# Tuning an antibody Fv against an Eggerthellaceae toxin

The target is a toxin from Eggerthellaceae bacteria, or possibly one domain of it.

Target sequence: MDDIIVHPHSLKHGLTKEDVAYAWNNFARKRPRGDDYWVALGFDGKGREVELVAAVLADGTLLLIHAKTPATKKFKKELGYGRR

Starting Fv: VH: QVQLVESGGGVVRPGRSLRLSCAASGFTKNNDSMNWVRQAPGKGLEWVAHINDDGSKKYYRDSVKGRFTISRDDSKNTLYLQMNSLRTEDTAVYYCARRYKERPPGRYYDEKKVVWGLGTTVTVSS VL: DIVMTQSPLSLSVTPGEPASISCRSSQSVVKSYGVNFLDWYLQKPGHSPQLLIYLADTRASGVPDRFSGSGSGTEYTLKISRVEAEDVGVYYCMQILQHPLTFGQGTKLEIK

Predicted complex (target, then binder):
């Protein structure tokens, strides 16, 4: 597992660095979004669903840029949840 | 203490080949992306090539594509640049660079760190 | 290719005075979530480059707070609030949005 850099933008929805790192390290599902992003659904240390976006930069930097709880329906559909 | 040491530079005639090595030591993890960057005498920095963490993706500047091959051997903690059909415009100091990963207690980083080697000199002249 | 253009290419500054270096990209280096994919490097005389500012505005570890970065889109600025003798060297901006990675031409900072 790649260790991620937590960017301050990922904290703007009230999660701590520790919450977002835990959710990323314990993701349930992860998919690419376009050329340069990963989208994931994970859980923080309190069991809350967290939606996550990470950028893979051209120099190889892996950067967590968005984290929010609870995960939105739109985000979960992108990850393939709710299809049935 | 983390360190990158380039080697394999030298003086060669045009059309010849060299293989550069970048040996890593002091890193606790070997699976990160790496870059070669060069600097001609008295000139600025110029990116040359990038290899991702598992070696499945490799990228080159157009002027070296088809002549240079980036590779990695994670069992030896070493990055390579095979340089074929060398030209005088390839004359430069060649640096390797990678992200420094000292694993913190929370299993994440809150800052970017990049380690550069000391450089190895390649001179291509008649 | 994204072309990075720095100005000035050379800068001579009296110790204690401010300095400002601009970097212009031929296309935006910002993507979703407003993150600027631009780093600044300093190469001191006789040394390898060192990361100074990443993602346009975040100082790397150990970089004094007299250094600051700003900008968005295609225009970026590095400022030194009070230049010191140890700040001499060549400053480079670099875009990390896409391959090929590209540097500006460099800005040589000297003390006068």
């Amino acid at each position: 597992m790649d260790d991620i850099i937590v960017h301050p933008h990922s904290l703007k929805h009230g999660l701590t660095k520790e919450d977002v790192a835990y959710a990323w390290n314990n993701f349930a599902r992860k998919r690419p979004r376009g050329d340069d992003y990963w989208v994931a659904l994970g859980f923080d240390g309190k069991g809350r669903e967290v939606e996550l976006v990470a950028a893979v930069l051209a120099d190889g930097t892996l950067l967590l840029i968005h984290a929010k709880t609870p995960a939105t329906k739109k985000f979960k559909k992108e990850l393939g949840y709710g299809r049935r | 203490q983390v360190q990158l040491v380039e080697s394999g530079g030298g003086v060669v005639r045009p059309g010849r080949s060299l293989r550069l090595s970048c040996a890593a030591s002091g890193f606790t993890k070997n699976n990160d992306s790496m870059n070669w960057v060069r600097q001609a005498p008295g000139k600025g920095l110029e990116w040359v090539a990038h290899i991702n963490d598992d070696g499945s993706k490799k990228y080159y500047r157009d002027s070296v594509k088809g002549r240079f091959t980036i590779s990695r051997d994670d069992s030896k903690n070493t990055l390579y640049l095979q340089m074929n059909s060398l030209r005088t415009e390839d004359t430069a100091v060649y640096y390797c660079a990678r992200r420094y990963k000292e694993r913190p207690p929370g299993r994440y980083y809150d800052e970017k760190k990049v380690v550069w080697g000391l450089g190895t000199t390649v001179t291509v002249s008649s | 290719d994204i072309v990075m253009t720095q100005s000035p290419l050379s800068l001579s500054v009296t110790p204690g005075e401010p300095a400002s270096i601009s970097c212009r990209s031929s296309q935006s280096v910002v993507k979703s979530y407003g993150v600027n994919f631009l780093d600044w490097y300093l190469q001191k005389p006789g040394h390898s480059p060192q990361l100074l500012i990443y993602l346009a505005d975040t100082r790397a570890s150990g970089v004094p707070d007299r250094f600051s970065g700003s900008g968005s889109g295609t225009e970026y600025t590095l400022k030194i609030s009070r230049v010191e003798a140890e700040d001499v060297g060549v400053y480079y901006c670099m875009q990390i949005l896409q391959h090929p990675l590209t540097f500006g031409q460099g800005t040589k900072l000297e003390i006068k």

The site includes the target's Ala58–Asp59 loop with its flanking strands, the N-terminal segment, and a helical face running from Lys17 to Asn25. Numbering is sequential along each chain rather than by an antibody scheme. Binder residues are marked VH or VL, and unmarked residues are the target's. Every structure and outcome here is a computed prediction, with no binding measurement behind it.

## 1. VL Lys31Leu

Q: VL Lys31, in CDR-L1, forms a salt bridge with Asp36 and rests against Tyr37. What happens with leucine there?

A: The variant ranks worse than the start, which remains the incumbent. No reliable pose emerges, so it is only an inference that this acidic loop prefers a positive partner.

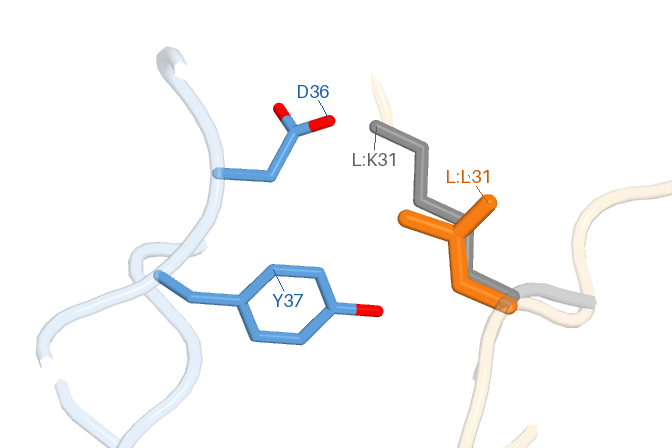
VL Lys31Leu near Asp36 and Tyr37, with the old side chain gray, the new one orange and target residues blue. Dashes in these pictures mark polar contacts in a single prediction; some don't hold up in repeat predictions, and the text doesn't count them.

## 2. VH Tyr108Asp/Lys112Val

Q: In CDR-H3, VH Tyr108 lies on Lys17 and Ala21. VH Lys112 touches Ile5, pairs with Asp59 and hydrogen-bonds to Thr61. How do aspartate and valine compare?

A: They bring a large predicted loss, and the complex cannot be modelled with confidence. Removing Asp59's charge partner is a plausible cause, but the edits are not tested separately.

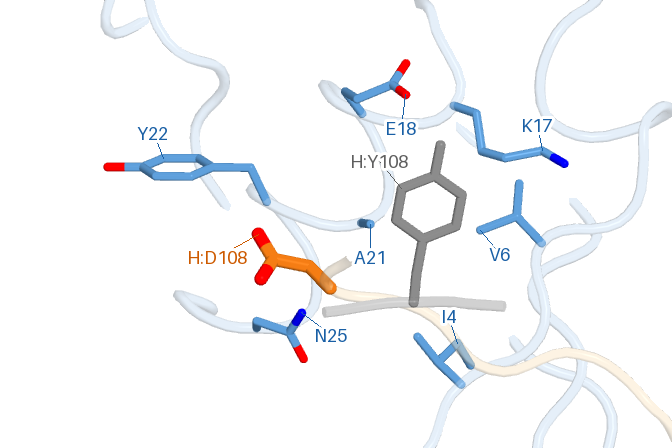
VH Tyr108Asp beside target residues including Lys17, Ala21 and Tyr22.

## 3. VL Phe37Leu

Q: VL Phe37, in CDR-L1, sits against Leu57. What follows from trading its ring for leucine?

A: The variant ranks far better and becomes the incumbent. Leucine still meets Leu57, but other contacts shift: VH Arg99 gains Gly60, VL Tyr33 trades packing against His9 for Ala55, and VL Lys31 loses its salt bridge. Removing the rigid ring may let the Fv settle differently.

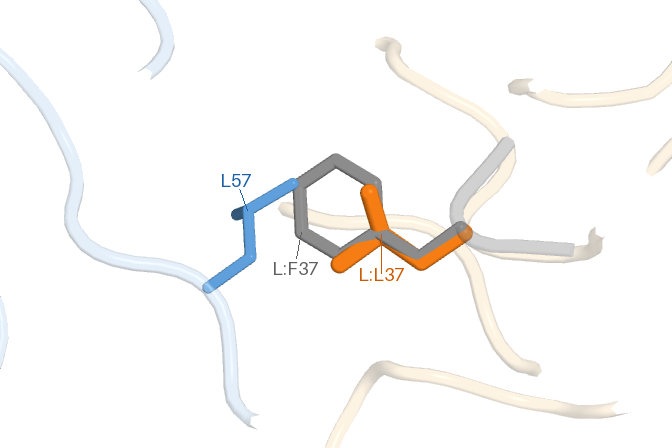
VL Phe37Leu at Leu57, with the old binder overlaid on the new pose.

## 4. VH Arg99Leu/Asp110Ala

Q: In CDR-H3, VH Arg99 pairs with Asp3, bonds to the Gly60 backbone and touches Leu62. VH Asp110 pairs with Lys17 and bonds to the Val6 backbone. What if both become nonpolar?

A: The result is a predicted gain, and both edits carry forward. Leucine lies against Gly60 and Thr61, while alanine touches Asp3 and makes a backbone-to-backbone hydrogen bond with Ile4. VH Tyr108 adds backbone hydrogen bonds with Glu18 and Asn25. A reseated loop may outweigh the lost salt bridges, though neither edit can be credited alone.

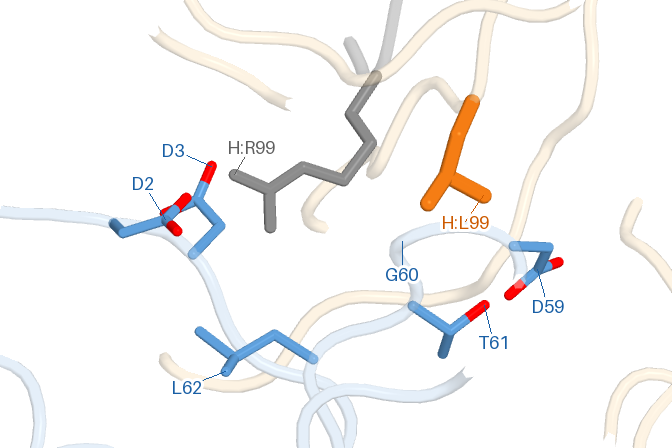
VH Arg99Leu near Asp3, Gly60, Thr61 and Leu62.

## 5. VH Lys112Phe/VL Ile96His

Q: VH Lys112 still engages Ile5, Asp59 and Thr61. VL Ile96, in CDR-L3, contacts Leu57 and Asp59 and shares a backbone hydrogen bond with Ala58. How do aromatic replacements fare?

A: This variant is far inferior by the score. Phenylalanine keeps only Ile5, and histidine scarcely reaches the Leu57–Asp59 stretch. Both edits strip contacts from the same target loop, which probably explains the drop.

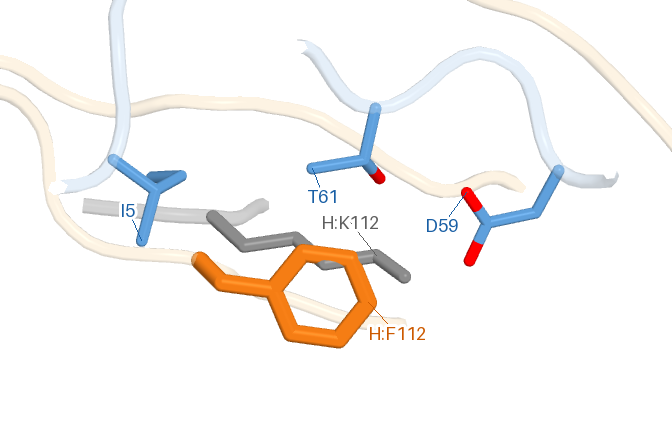
VH Lys112Phe with Ile5, Asp59 and Thr61.

## 6. VH Ala110Leu/VL Tyr33Gly

Q: VH Ala110 meets Asp3 and Ile4. VL Tyr33, in CDR-L1, covers Tyr37, Ala55 and Ile65 and has a backbone hydrogen bond with His9. What if one side chain grows and the other disappears?

A: The pair is predicted to be deleterious. Both positions keep their backbone bonds and leucine adds packing against Ile4, but glycine gives up the ring's contacts. That loss, or glycine's flexibility, may be responsible, although leucine could contribute.

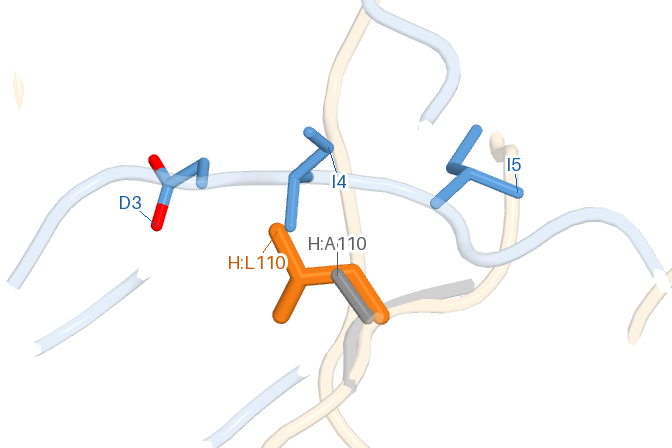
VH Ala110Leu beside Asp3, Ile4 and Ile5.

## 7. VL Leu97Gly/His99Ala

Q: In CDR-L3, VL Leu97 only grazes Ala58, whereas VL His99 presses against it and bonds to its backbone. What does trimming both do?

A: It produces a predicted loss. Neither replacement makes much contact with Ala58. The missing hydrogen bond is a likely cause, and glycine may also loosen the loop.

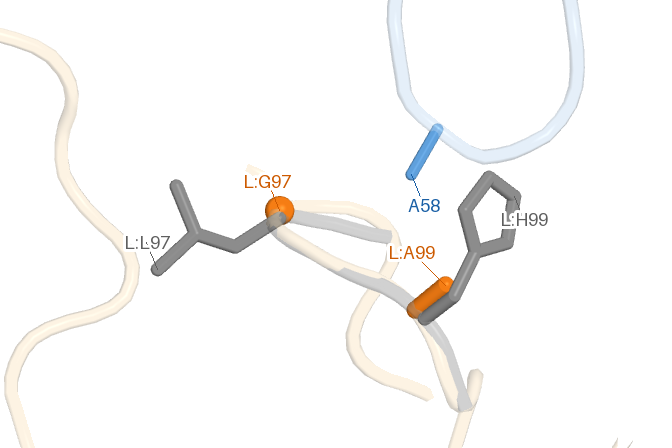
VL Leu97Gly/His99Ala next to Ala58.

## 8. VH Glu111Val

Q: VH Glu111, in CDR-H3, just brushes Ile5. Does a hydrophobic side chain make a difference?

A: The edit is predicted to be neutral, so the incumbent stays. Valine is equally marginal to Ile5, suggesting that this side chain contributes little.

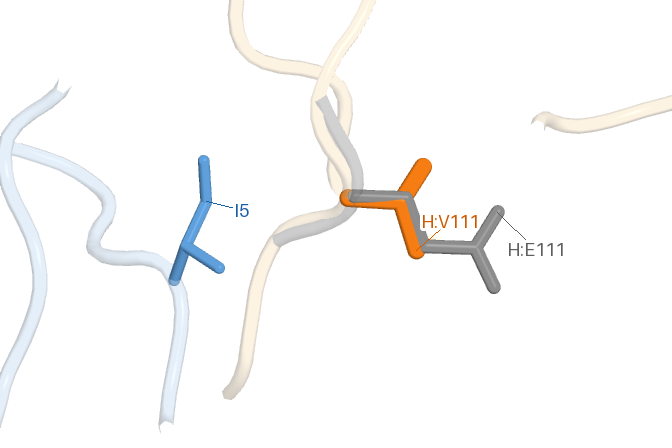
VH Glu111Val near Ile5.

## 9. VH Arg107Lys

Q: VH Arg107, in CDR-H3, forms a salt bridge with Glu18. How does lysine, shorter but also positive, compare?

A: It ranks about the same and is not kept. Lysine hardly reaches Glu18, so the bridge appears dispensable.

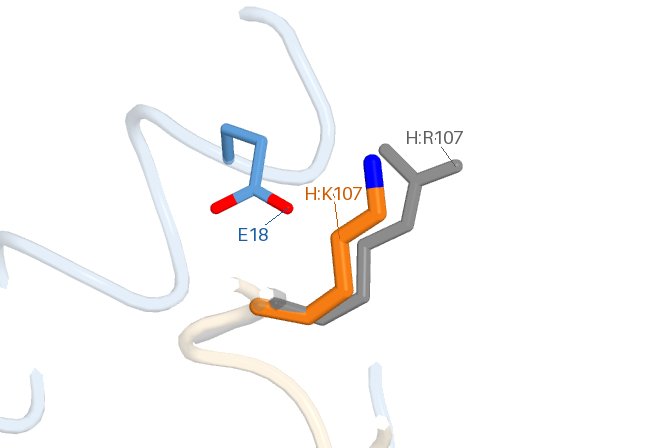
VH Arg107Lys near Glu18.

## 10. VH Ser33Thr/VL Tyr33Asn/VL Leu97Gly

Q: VH Ser33, in CDR-H1, skims Asp59 and Gly60. VL Tyr33 engages His9, Tyr37, Ala55 and Ile65, and VL Leu97 grazes Ala58. What comes of editing all three?

A: There is no clear predicted change, and the incumbent stands. Threonine bonds to the Asp59 backbone and touches Gly60, asparagine contacts only His9, and glycine remains peripheral. Gains and losses may cancel.

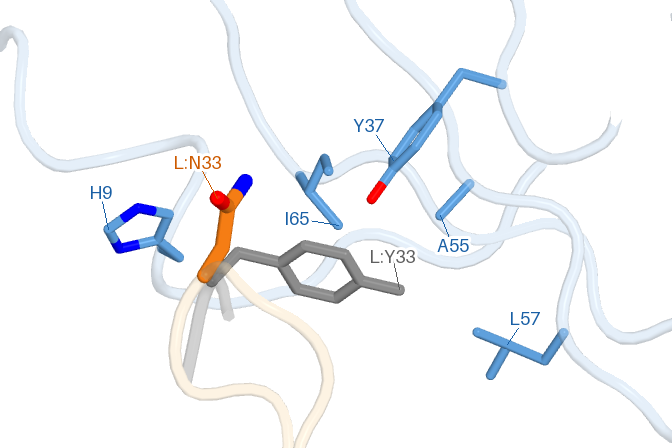
VL Tyr33Asn among His9, Tyr37, Ala55, Leu57 and Ile65.

## 11. VH Tyr108Ile/VH Glu111Thr/VL Leu97Phe

Q: VH Tyr108 rests on Ala21 and Tyr22, with backbone hydrogen bonds to Glu18 and Asn25. VH Glu111 and VL Leu97 only brush Ile5 and Ala58, respectively. How does this combination rank?

A: It comes out about level and is set aside. Isoleucine keeps the helix packing and the Asn25 bond, while the other replacements stay marginal. The helix apparently does not require an aromatic ring here.

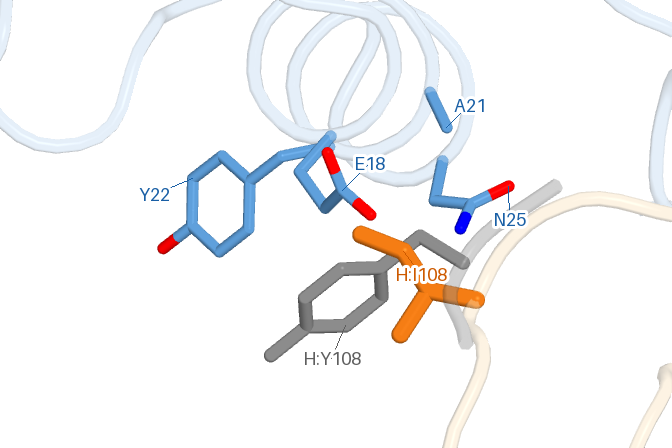
VH Tyr108Ile with Glu18, Ala21, Tyr22 and Asn25.

## 12. VH Tyr109Trp

Q: VH Tyr109, in CDR-H3, lies along Lys17 and Glu18. What does a larger ring do?

A: The prediction is neutral, and tyrosine stays. Tryptophan also reaches Val6, but VH Tyr108 loses its bond with Glu18, perhaps offsetting the added contact.

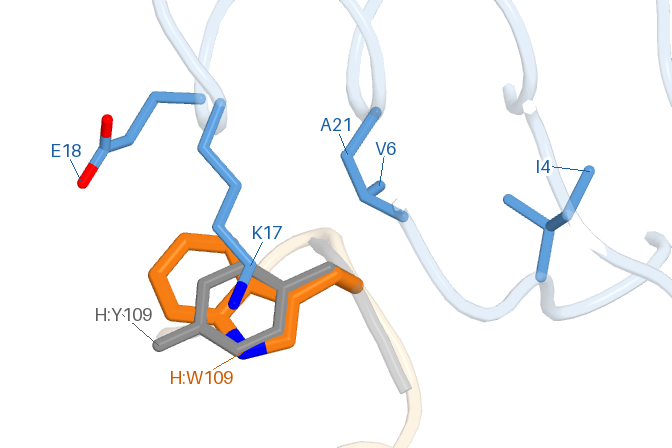
VH Tyr109Trp near Val6, Lys17 and Glu18.

## 13. VH Lys29Arg/VL Val35Leu

Q: VH Lys29, in CDR-H1, pairs with Asp3, and VL Val35, in CDR-L1, contacts His7 and Leu63. What if both are lengthened?

A: The variant roughly ties with the incumbent and is not adopted. Arginine adds a bond to the Met1 backbone and leucine reaches Ile65. Elsewhere, VL Lys31 gains contacts while VH Lys57 and VL Tyr33 lose some, so the changes may balance.

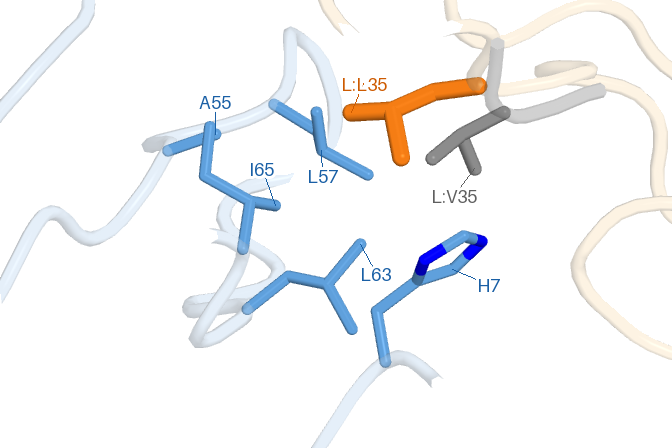
VL Val35Leu among His7, Leu63 and Ile65.

## 14. VH Ser33Pro/VL Leu37Arg/VL His99Arg

Q: VH Ser33 sits at the fringe of Asp59 and Gly60, VL Leu37 touches Leu57, and VL His99 holds Ala58. How do a proline and two arginines fare?

A: The variant is superior by the score and becomes the incumbent. Proline rests on Gly60, while the arginines preserve their predecessors' contacts. VH Asn35 regains a bond to the Asp59 backbone and VL Lys31 its bridge to Asp36, although VL Tyr33 loses some packing. A closer fit around the loop, or positive charge near an acidic surface, may help, but no single edit is isolated.

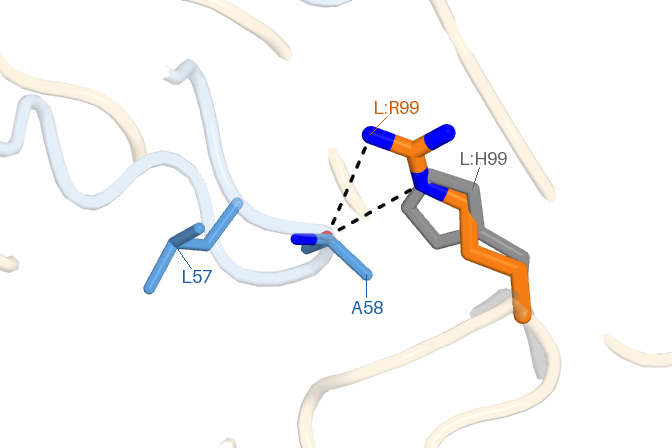
VL His99Arg beside Leu57 and Ala58.

## 15. VH Tyr108Thr/VL Leu97Val

Q: VH Tyr108 now spans Glu18, Ala21, Tyr22 and Asn25, while VL Leu97 still grazes Ala58. What happens with smaller, branched residues?

A: The ranking hardly moves, and neither edit is kept. Threonine loses Tyr22 but touches Ala21 and hydrogen-bonds with Glu18 and Asn25, which seems sufficient. Valine remains peripheral.

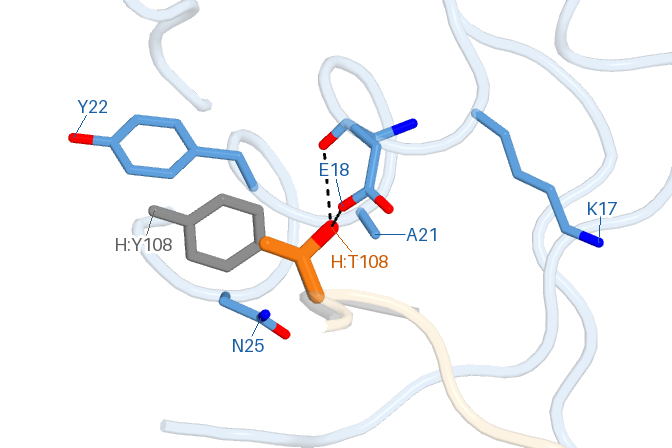
VH Tyr108Thr with Glu18, Ala21, Tyr22 and Asn25.

## 16. VH Tyr109Phe

Q: VH Tyr109 still lies on Lys17 and Glu18. Does its hydroxyl matter?

A: Removing it is predicted to be neutral, and the incumbent is unchanged. Phenylalanine keeps both contacts, suggesting that the ring supplies them. VH Asn35 loses its bond to Asp59 without evident cost.

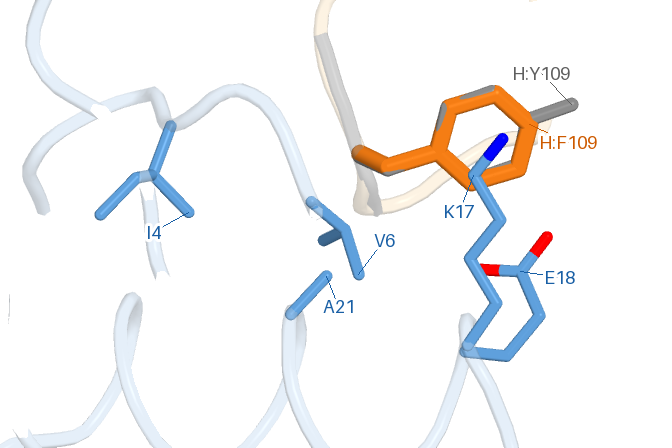
VH Tyr109Phe near Lys17 and Glu18.

## What the predictions favor

The best design is variant 14, which ranks far better than the start and has a confidently modelled interface. Relative to the start, it carries VH Ser33Pro/Arg99Leu/Asp110Ala and VL Phe37Arg/His99Arg.

Final Fv: VH: QVQLVESGGGVVRPGRSLRLSCAASGFTKNNDPMNWVRQAPGKGLEWVAHINDDGSKKYYRDSVKGRFTISRDDSKNTLYLQMNSLRTEDTAVYYCARLYKERPPGRYYAEKKVVWGLGTTVTVSS VL: DIVMTQSPLSLSVTPGEPASISCRSSQSVVKSYGVNRLDWYLQKPGHSPQLLIYLADTRASGVPDRFSGSGSGTEYTLKISRVEAEDVGVYYCMQILQRPLTFGQGTKLEIK

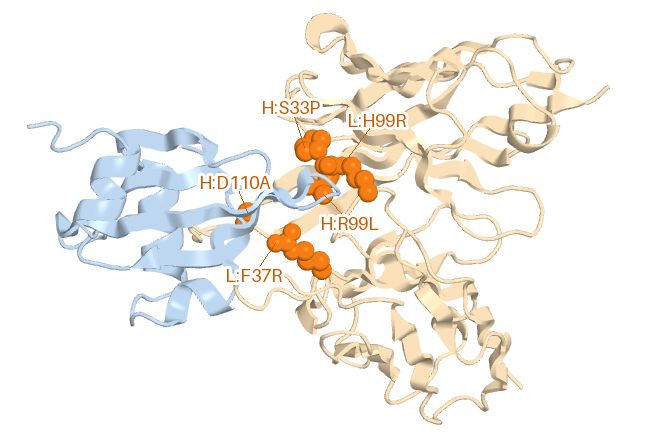
The final complex, with the target pale blue, the binder pale orange and side chains that differ from the start as orange spheres.

The predictions favor a binder that surrounds the target's Leu57–Thr61 stretch. VH Lys112 supplies a positive charge for Asp59, VL Ile96 provides aliphatic packing, and a hydrogen-bond donor at VL 99, histidine or arginine, holds the Ala58 backbone. At VL 37, leucine is much preferred to phenylalanine, and arginine also fits in combination. Nonpolar residues at VH 33 and VH 99 cover Gly60, and VH Ala110 pairs its backbone with Ile4, though these are supported only as grouped edits.

Around that core, the predictions favor keeping lysine at VL 31 near Asp36. The helix-facing side is more permissive: VH 107 accepts lysine, VH 108 smaller branched residues, and VH 109 other aromatics. VH 111 and VL 97 tolerate varied side chains.

The changes to avoid are those that strip the charge partner, packing or hydrogen bonds from the Ala58–Asp59 loop, along with glycine at VL 33 combined with leucine at VH 110. Simply adding contacts at the rim brings no predicted gain in these variants.